# Side-chain changes in a minibinder against FliL

The surface this 64-residue minibinder covered on the flagellar protein FliL, from Alphaproteobacteria, was an exposed strand near the C-terminus, together with a hydrophobic patch on a neighbouring loop and helix.

Target sequence: MTGASQQALAGGGGGGGGDSAYQYVEMNPIMLPIIDNNGVNQVVNLIIALEVENGALAQKAVALQPKLTDAFIQDMYGALNKQAARHGGVLPLQSIKKRLLKVSNTILADEEHSVHDVLLQFVDQRRI

Starting binder: NPPPRRYRLILRVIEPPPGRPKTLIRLAIDGDPNSPAAREYGEAILKDDYGDYPHTIEIVPLPQ

A model of the two together, with the target as the first chain:
């Protein structure tokens, strides 16, 4: 429960905060089977990074990895299975980023700080 | 015998800003690997977040 701030790690040019001072938290890998009328026909492996501007928020994200990962899996399972019902099998990567940003901030954001963006570090979509 | 209509689209961000992690995206696409649309789709995916950084787009035809 310790929320100590680490502004020195997030500090930017010239000893003050700057736009290049983001910290990145790599989340645990997520593996999502895609299921349609014919059973499992795709597997999506996903690693995201949370872009945060505050060291304390980065530490909170690390501490809450299991909670975040569970929430990501539950949200993506529903969203990707709806997409699997559409032809083409194209992953809606921008929608995925937006959804996971919302989930991240539901768990992490407070009055002063929030997750700035979700980055796709690794995406691997395979058909079976 | 119809031509293969599937490809793997591989997108890499090579030199992200300092501190920002590299990116590797590998997708399985239904479509013609020789169509200009394959590269255009890869560029569209990268445009909003990664288009200003050195990147590669590799298109690998897949067997059916």
């Amino acid at each position: 429960m310790t929320g100590a701030s680490q502004q020195a790690l997030a500090g930017g040019g010239g000893g003050g905060g700057g736009d290049s001072a983001y910290q990145y938290v790599e989340m645990n890998p997520i593996m999502l089977p895609i299921i349609d009328n014919n059973g499992v026909n795709q597997v999506v492996n996903l690693i995201i990074a949370l872009e945060v501007e505050n060291g304390a928020l980065a530490q909170k994200a690390v501490a809450l990895q299991p909670k975040l990962t569970d929430a990501f899996i539950q949200d993506m399972y529903g969203a990707l299975n709806k997409q699997a019902a559409r032809h083409g099998g194209v992953l809606p990567l921008q929608s995925i980023k937006k959804r996971l940003l919302k989930v991240s901030n539901t768990i992490l954001a407070d009055e002063e700080h929030s997750v700035h963006d979700v980055l796709l570090q690794f995406v691997d979509q395979r058909r079976i | 015998n119809p031509p293969p209509r599937r490809y793997r689209l591989i997108l890499r961000v090579i030199e992200p800003p300092p501190g920002r992690p590299k990116t590797l995206i590998r997708l399985a696409i239904d479509g013609d690997p020789n169509s200009p649309a394959a590269r255009e789709y890869g560029e569209a995916i990268l445009k909003d977040d990664y288009g200003d950084y050195p990147h590669t787009i590799e298109i690998v035809p897949l067997p059916q």

The binder's second strand paired with target Gln121 to Gln125, while its helix rested against target Val90, Leu93 and Lys97. All structures and binding outcomes here were computed predictions, and none was measured at the bench.

1. With p.Arg26Glu, predicted binding came out weaker than for the running best, the starting design. Arg26, on the pairing strand, had formed a salt bridge with target Asp124. Glutamate lost it, and the pose shifted, moving this residue's backbone bonds from target Val123 and Gln125 to Gln121 and Val123. Repulsion between the acids was a likely cause.

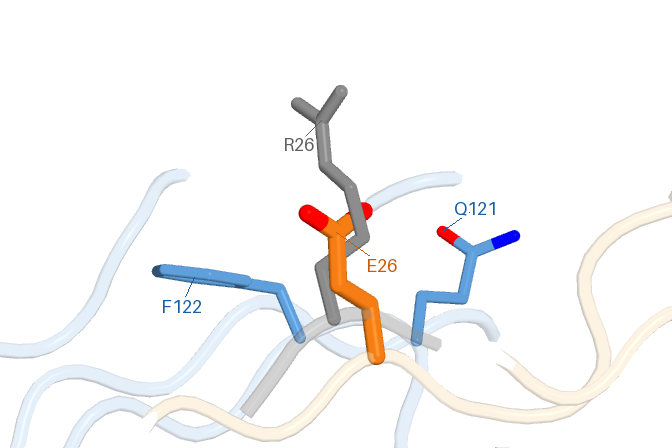
The p.Arg26Glu change near target Gln121 and Phe122 (blue), with the old binder laid onto the new pose, the old side chain gray and the new orange. Dashes in these pictures mark polar contacts in a single prediction; a bond that most other predictions lack is treated as absent in the text.

2. The change p.Pro21Leu left the binder holding FliL far less tightly in the prediction. This loop proline had lain against target Tyr24 and Gln121, and leucine kept only Gln121. Binder Ile25 also came away from target Leu93, so the rigid ring may have helped seat the adjoining strand.

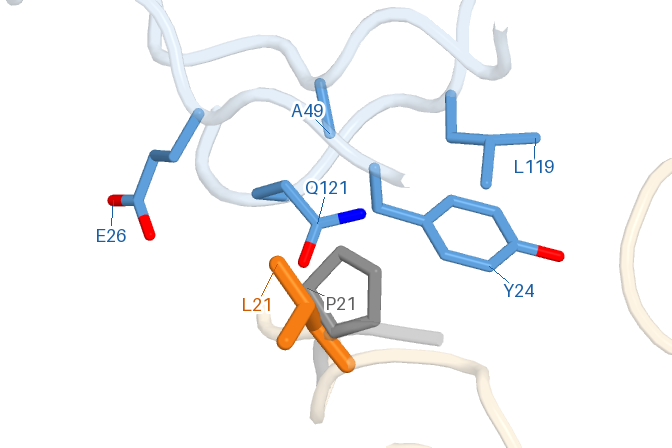
The p.Pro21Leu change among target Tyr24, Leu119 and Gln121.

3. The modelled grip of the p.Leu27Arg/p.Ala28Val mutant loosened greatly. On the pairing strand, Leu27 had touched target Leu93, and Ala28 target Gln125 and Arg127. The mutant could not be placed reliably. A charge facing the hydrophobic patch was a plausible problem, but neither change was tested alone.

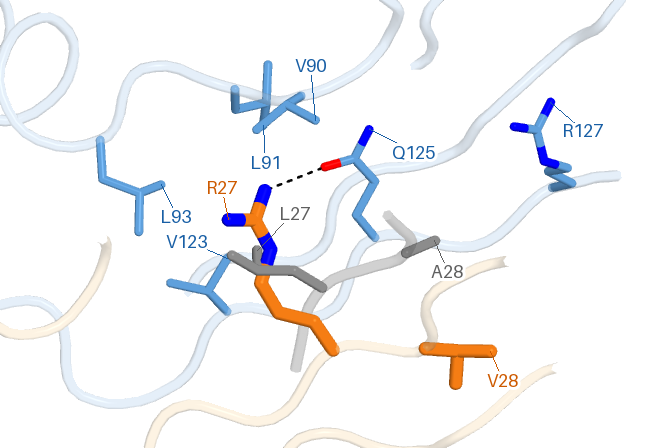
The p.Leu27Arg/p.Ala28Val changes with target Leu93, Gln125 and Arg127.

4. Next came p.Leu24His/p.Tyr50Phe, predicted to be a much looser binder than the running best. Histidine kept the strand's backbone bonds and its contact with target Phe122. In the helix, phenylalanine lost tyrosine's glancing contact with target Leu119, and binder Ala28 lost a hydrogen bond to target Gln125. These small differences hardly explained the drop.

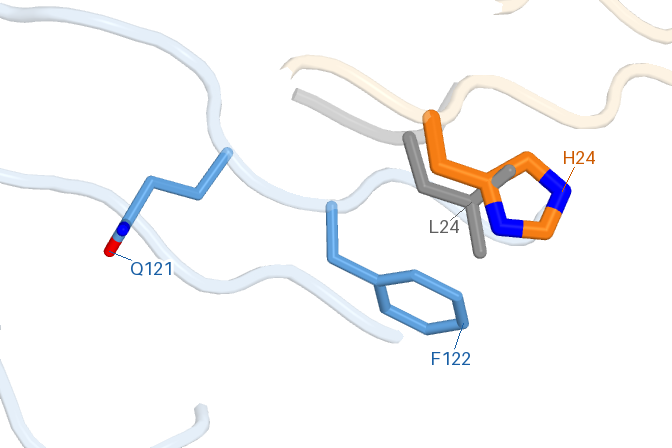
The p.Leu24His change beside target Gln121 and Phe122.

5. Carrying p.Pro21Asn/p.Leu27Asp, the binder was expected to bind far less strongly. Polar groups replaced the loop proline that met target Tyr24 and the strand leucine that met target Leu93. No dependable pose emerged, so lost hydrophobic packing at either site remained a guess.

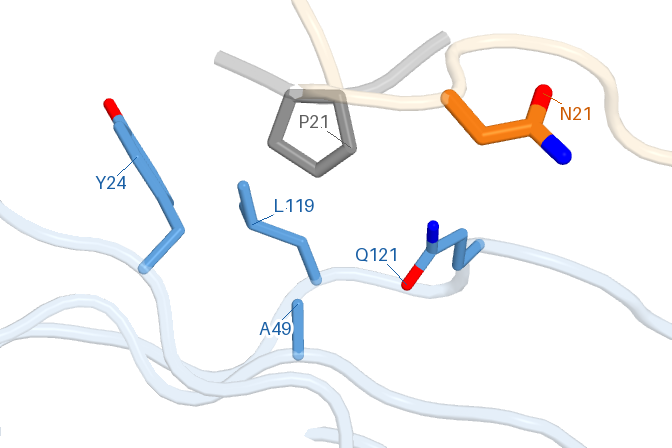
The p.Pro21Asn change near target Tyr24 and Gln121, with the mutant laid onto the earlier pose.

6. For p.Arg8Tyr, the prediction was a worse binder. From the first strand, Arg8 had made a salt bridge with target Asp124 and a hydrogen bond to the backbone of target Gln125. Tyrosine only grazed target Gln125 to Arg127, and presumably could not replace those polar contacts.

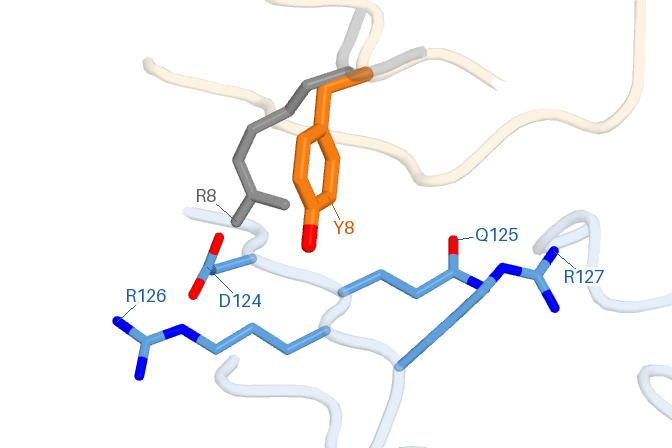
The p.Arg8Tyr change alongside target Asp124 to Arg127.

7. With p.Arg8Asn/p.Arg20Pro, computed binding came out far weaker than for the running best. The pair removed both the arginine that reached target Asp124 and the loop arginine that lay across target Tyr24 and Leu119. The resulting pose was too uncertain to read, and the two effects could not be separated.

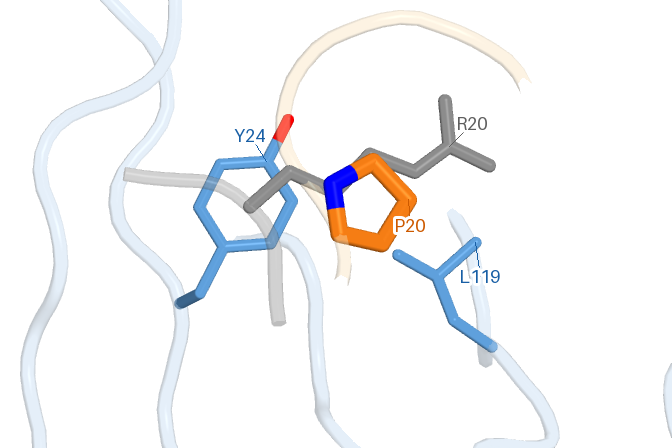
The p.Arg20Pro change near target Tyr24 and Leu119.

8. The change p.Ala28Asp left the binder holding FliL more tightly in the prediction, and this mutant became the running best. Alanine had rested against target Gln125 and Arg127. Aspartate added backbone pairing with Gln125 and a hydrogen bond to the Arg127 backbone. An acid probably suited this arginine-rich end of the target strand, and the gain came even though binder Arg8 lost its salt bridge.

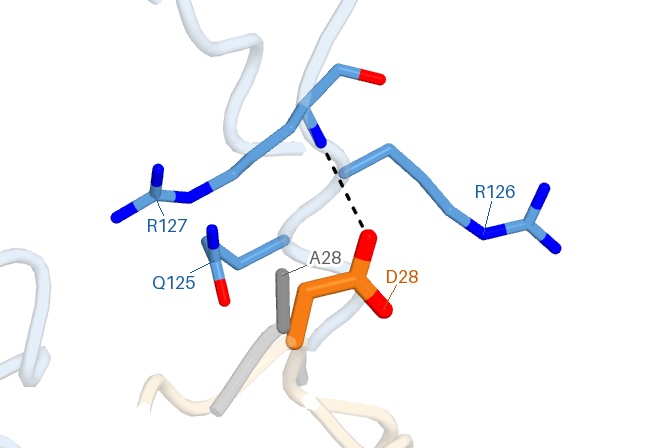
The p.Ala28Asp change with target Gln125, Arg126 and Arg127.

9. The modelled grip of the p.Lys22Asn mutant neither tightened nor loosened appreciably, so lysine stayed. This loop residue only brushed target Gln121 before, and Leu120 and Gln121 afterwards, apparently contributing little either way.

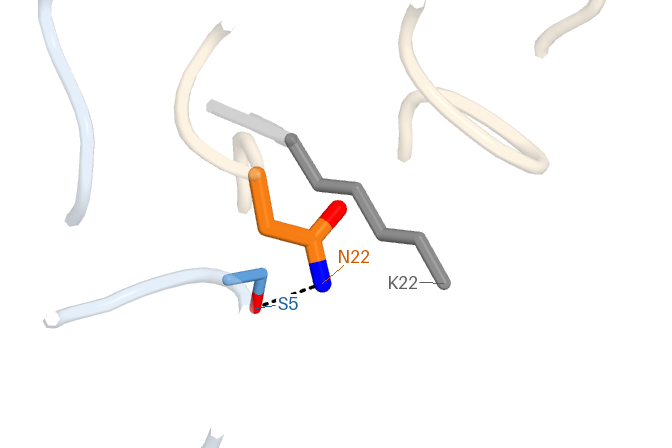
The p.Lys22Asn change near target Ser5.

10. The next mutant, p.Pro21Lys, was predicted to be a looser binder than the running best. Lysine found a salt bridge with target Glu26 but gave up proline's contacts with target Tyr24, Leu119 and Gln121. As with leucine, a flexible side chain seemed a poor substitute for the compact ring.

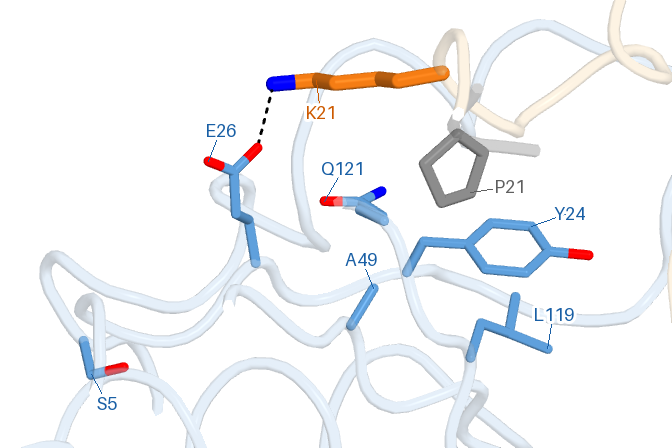
The p.Pro21Lys change among target Tyr24, Glu26, Leu119 and Gln121.

11. Given p.Arg20His/p.Leu27Ser, the binder was expected to bind much less strongly. Histidine kept contact with target Leu119 but lost Tyr24. Serine exchanged leucine's packing, here against target Leu91, for a hydrogen bond to target Gln125. Both sites shed nonpolar contact, and either could have been responsible.

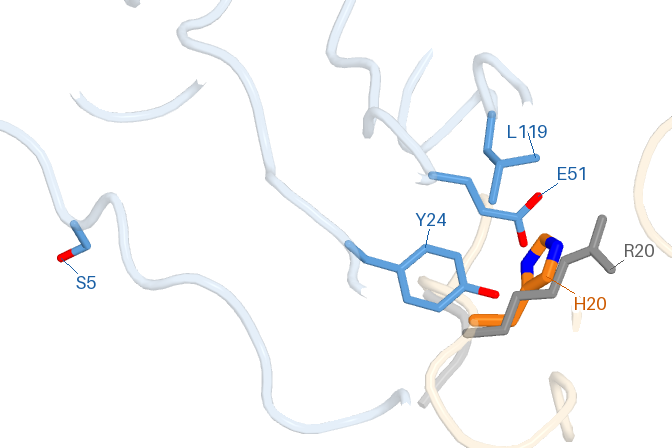
The p.Arg20His change with target Tyr24, Glu51 and Leu119.

12. For p.Ala44His, the prediction was essentially unchanged binding, and alanine was retained. Neither side chain at this helix position made lasting contact with FliL. Binder Pro21 slipped off target Leu119 at no evident cost.

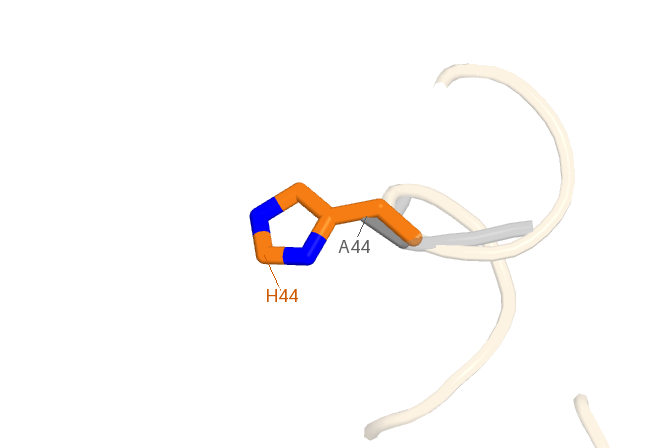
The p.Ala44His change, with no target residue close enough to draw.

13. With p.Pro16Val, predicted binding came out stronger than for the running best, and the change was carried forward. Neither residue steadily touched FliL, but binder Arg20, in the same loop, gained a salt bridge with target Glu51. The effect was presumably indirect, with removal of the proline letting the loop settle differently.

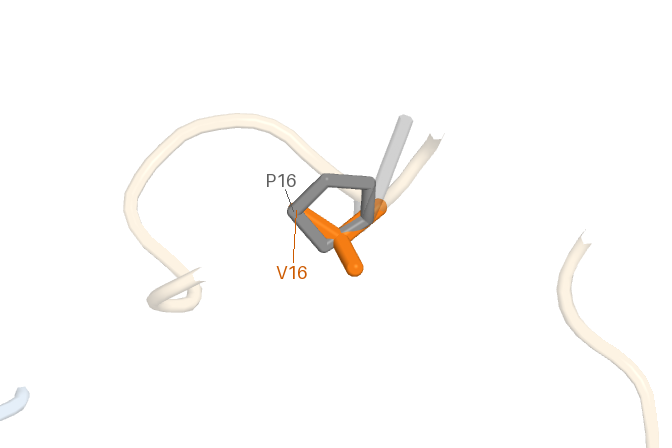
The p.Pro16Val change, with no target residue near enough to show.

14. The change p.Arg26Gln left the binder holding FliL about as tightly in the prediction, and arginine stayed. Glutamine preserved the backbone bonds to target Val123 and Gln125 and replaced the salt bridge to Asp124 with a hydrogen bond. Set beside the earlier glutamate, this suggested that a neutral hydrogen-bond donor was enough here.

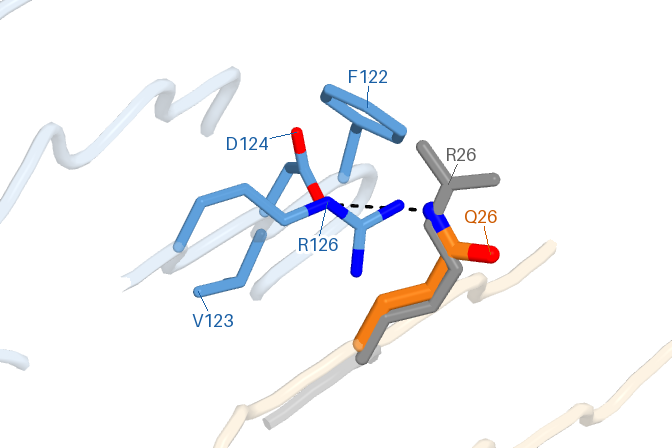
The p.Arg26Gln change beside target Phe122, Val123, Asp124 and Arg126.

15. The modelled grip of the p.Ile29Glu mutant stayed about the same, and the change was not kept. Although on the pairing strand, isoleucine had only skimmed target Val90, and glutamate made no steady contact, so there was probably little to lose.

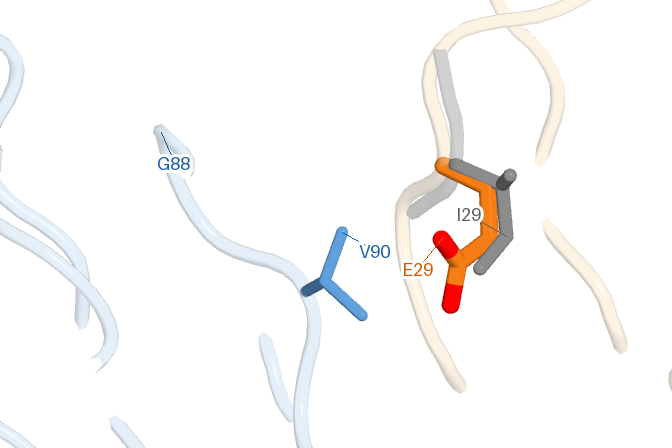
The p.Ile29Glu change near target Gly88 and Val90.

16. Then came p.Arg20Lys/p.Asp28Glu, predicted to be a tighter binder than the running best, which it replaced. Lysine stayed against target Tyr24 and Leu119 but lost the salt bridge to Glu51. Glutamate kept contact with target Arg126 and the bond to the Arg127 backbone, while losing backbone pairing with Gln125. In the binder's helix, Tyr41 gained a hydrogen bond to target Leu91 and Asp49 met target Leu119, while Tyr50 lost a bond to target Leu120. This mixed exchange singled out neither change.

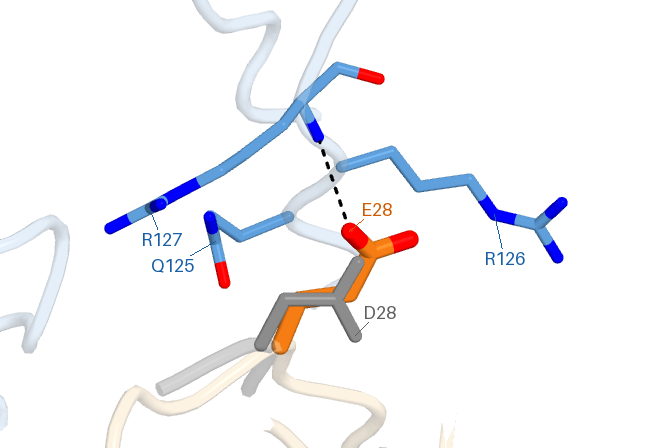
The p.Asp28Glu change with target Gln125, Arg126 and Arg127.

17. Bearing p.Lys20Val, the binder was expected to bind less strongly, so lysine remained. Valine touched target Tyr24 but no longer Leu119, and binder Leu27 moved from target Leu93 to Leu91. The short, branched side chain apparently could not span the site, and new backbone bonds to target Gln125 and Gly88 did not compensate.

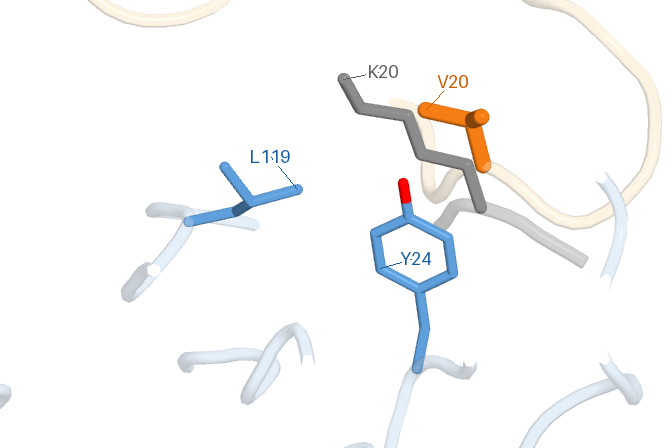
The p.Lys20Val change near target Tyr24 and Leu119.

The best design overall was mutant 16, which differed from the start by p.Pro16Val/p.Arg20Lys/p.Ala28Glu and was predicted to bind far better.

Final binder: NPPPRRYRLILRVIEVPPGKPKTLIRLEIDGDPNSPAAREYGEAILKDDYGDYPHTIEIVPLPQ

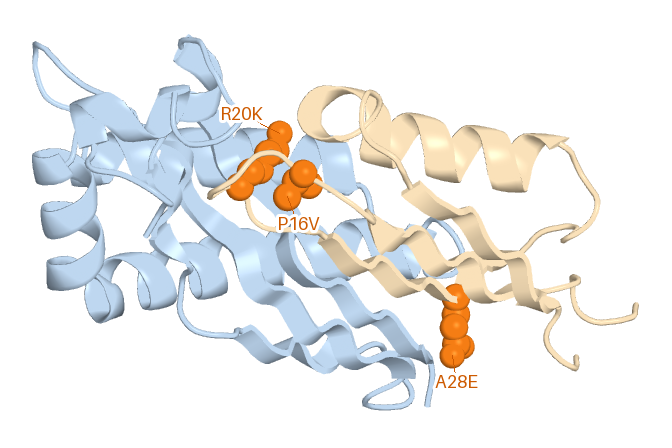
The whole final complex, with FliL pale blue, the binder pale orange and the side chains that differ from the start as orange spheres.

The predictions favored a binder that paired its residues 24 to 28 with FliL's exposed strand and matched the chemistry along it. Binder position 26 did best with a hydrogen-bond donor, arginine or glutamine, facing target Asp124. Position 28 favored an acid near target Arg126 and Arg127, where binder Asp30 also formed a salt bridge. Binder Ile25, Leu27, Tyr41 and Ile45 covered the hydrophobic surface. Of these only Leu27 was varied, and all its polar replacements fared badly, though always alongside a second change.

In the binder's loop, the predictions favored proline at 21, a long lysine or arginine at 20 reaching both target Tyr24 and Leu119, and valine over proline at 16. Positions 22, 29 and 44 each tolerated the one change tried. The things to avoid in the binder were an acid at 26, tyrosine at 8, a short side chain at 20, the loss of Pro21 and, less certainly, a polar residue at 27 or the pair p.Leu24His/p.Tyr50Phe.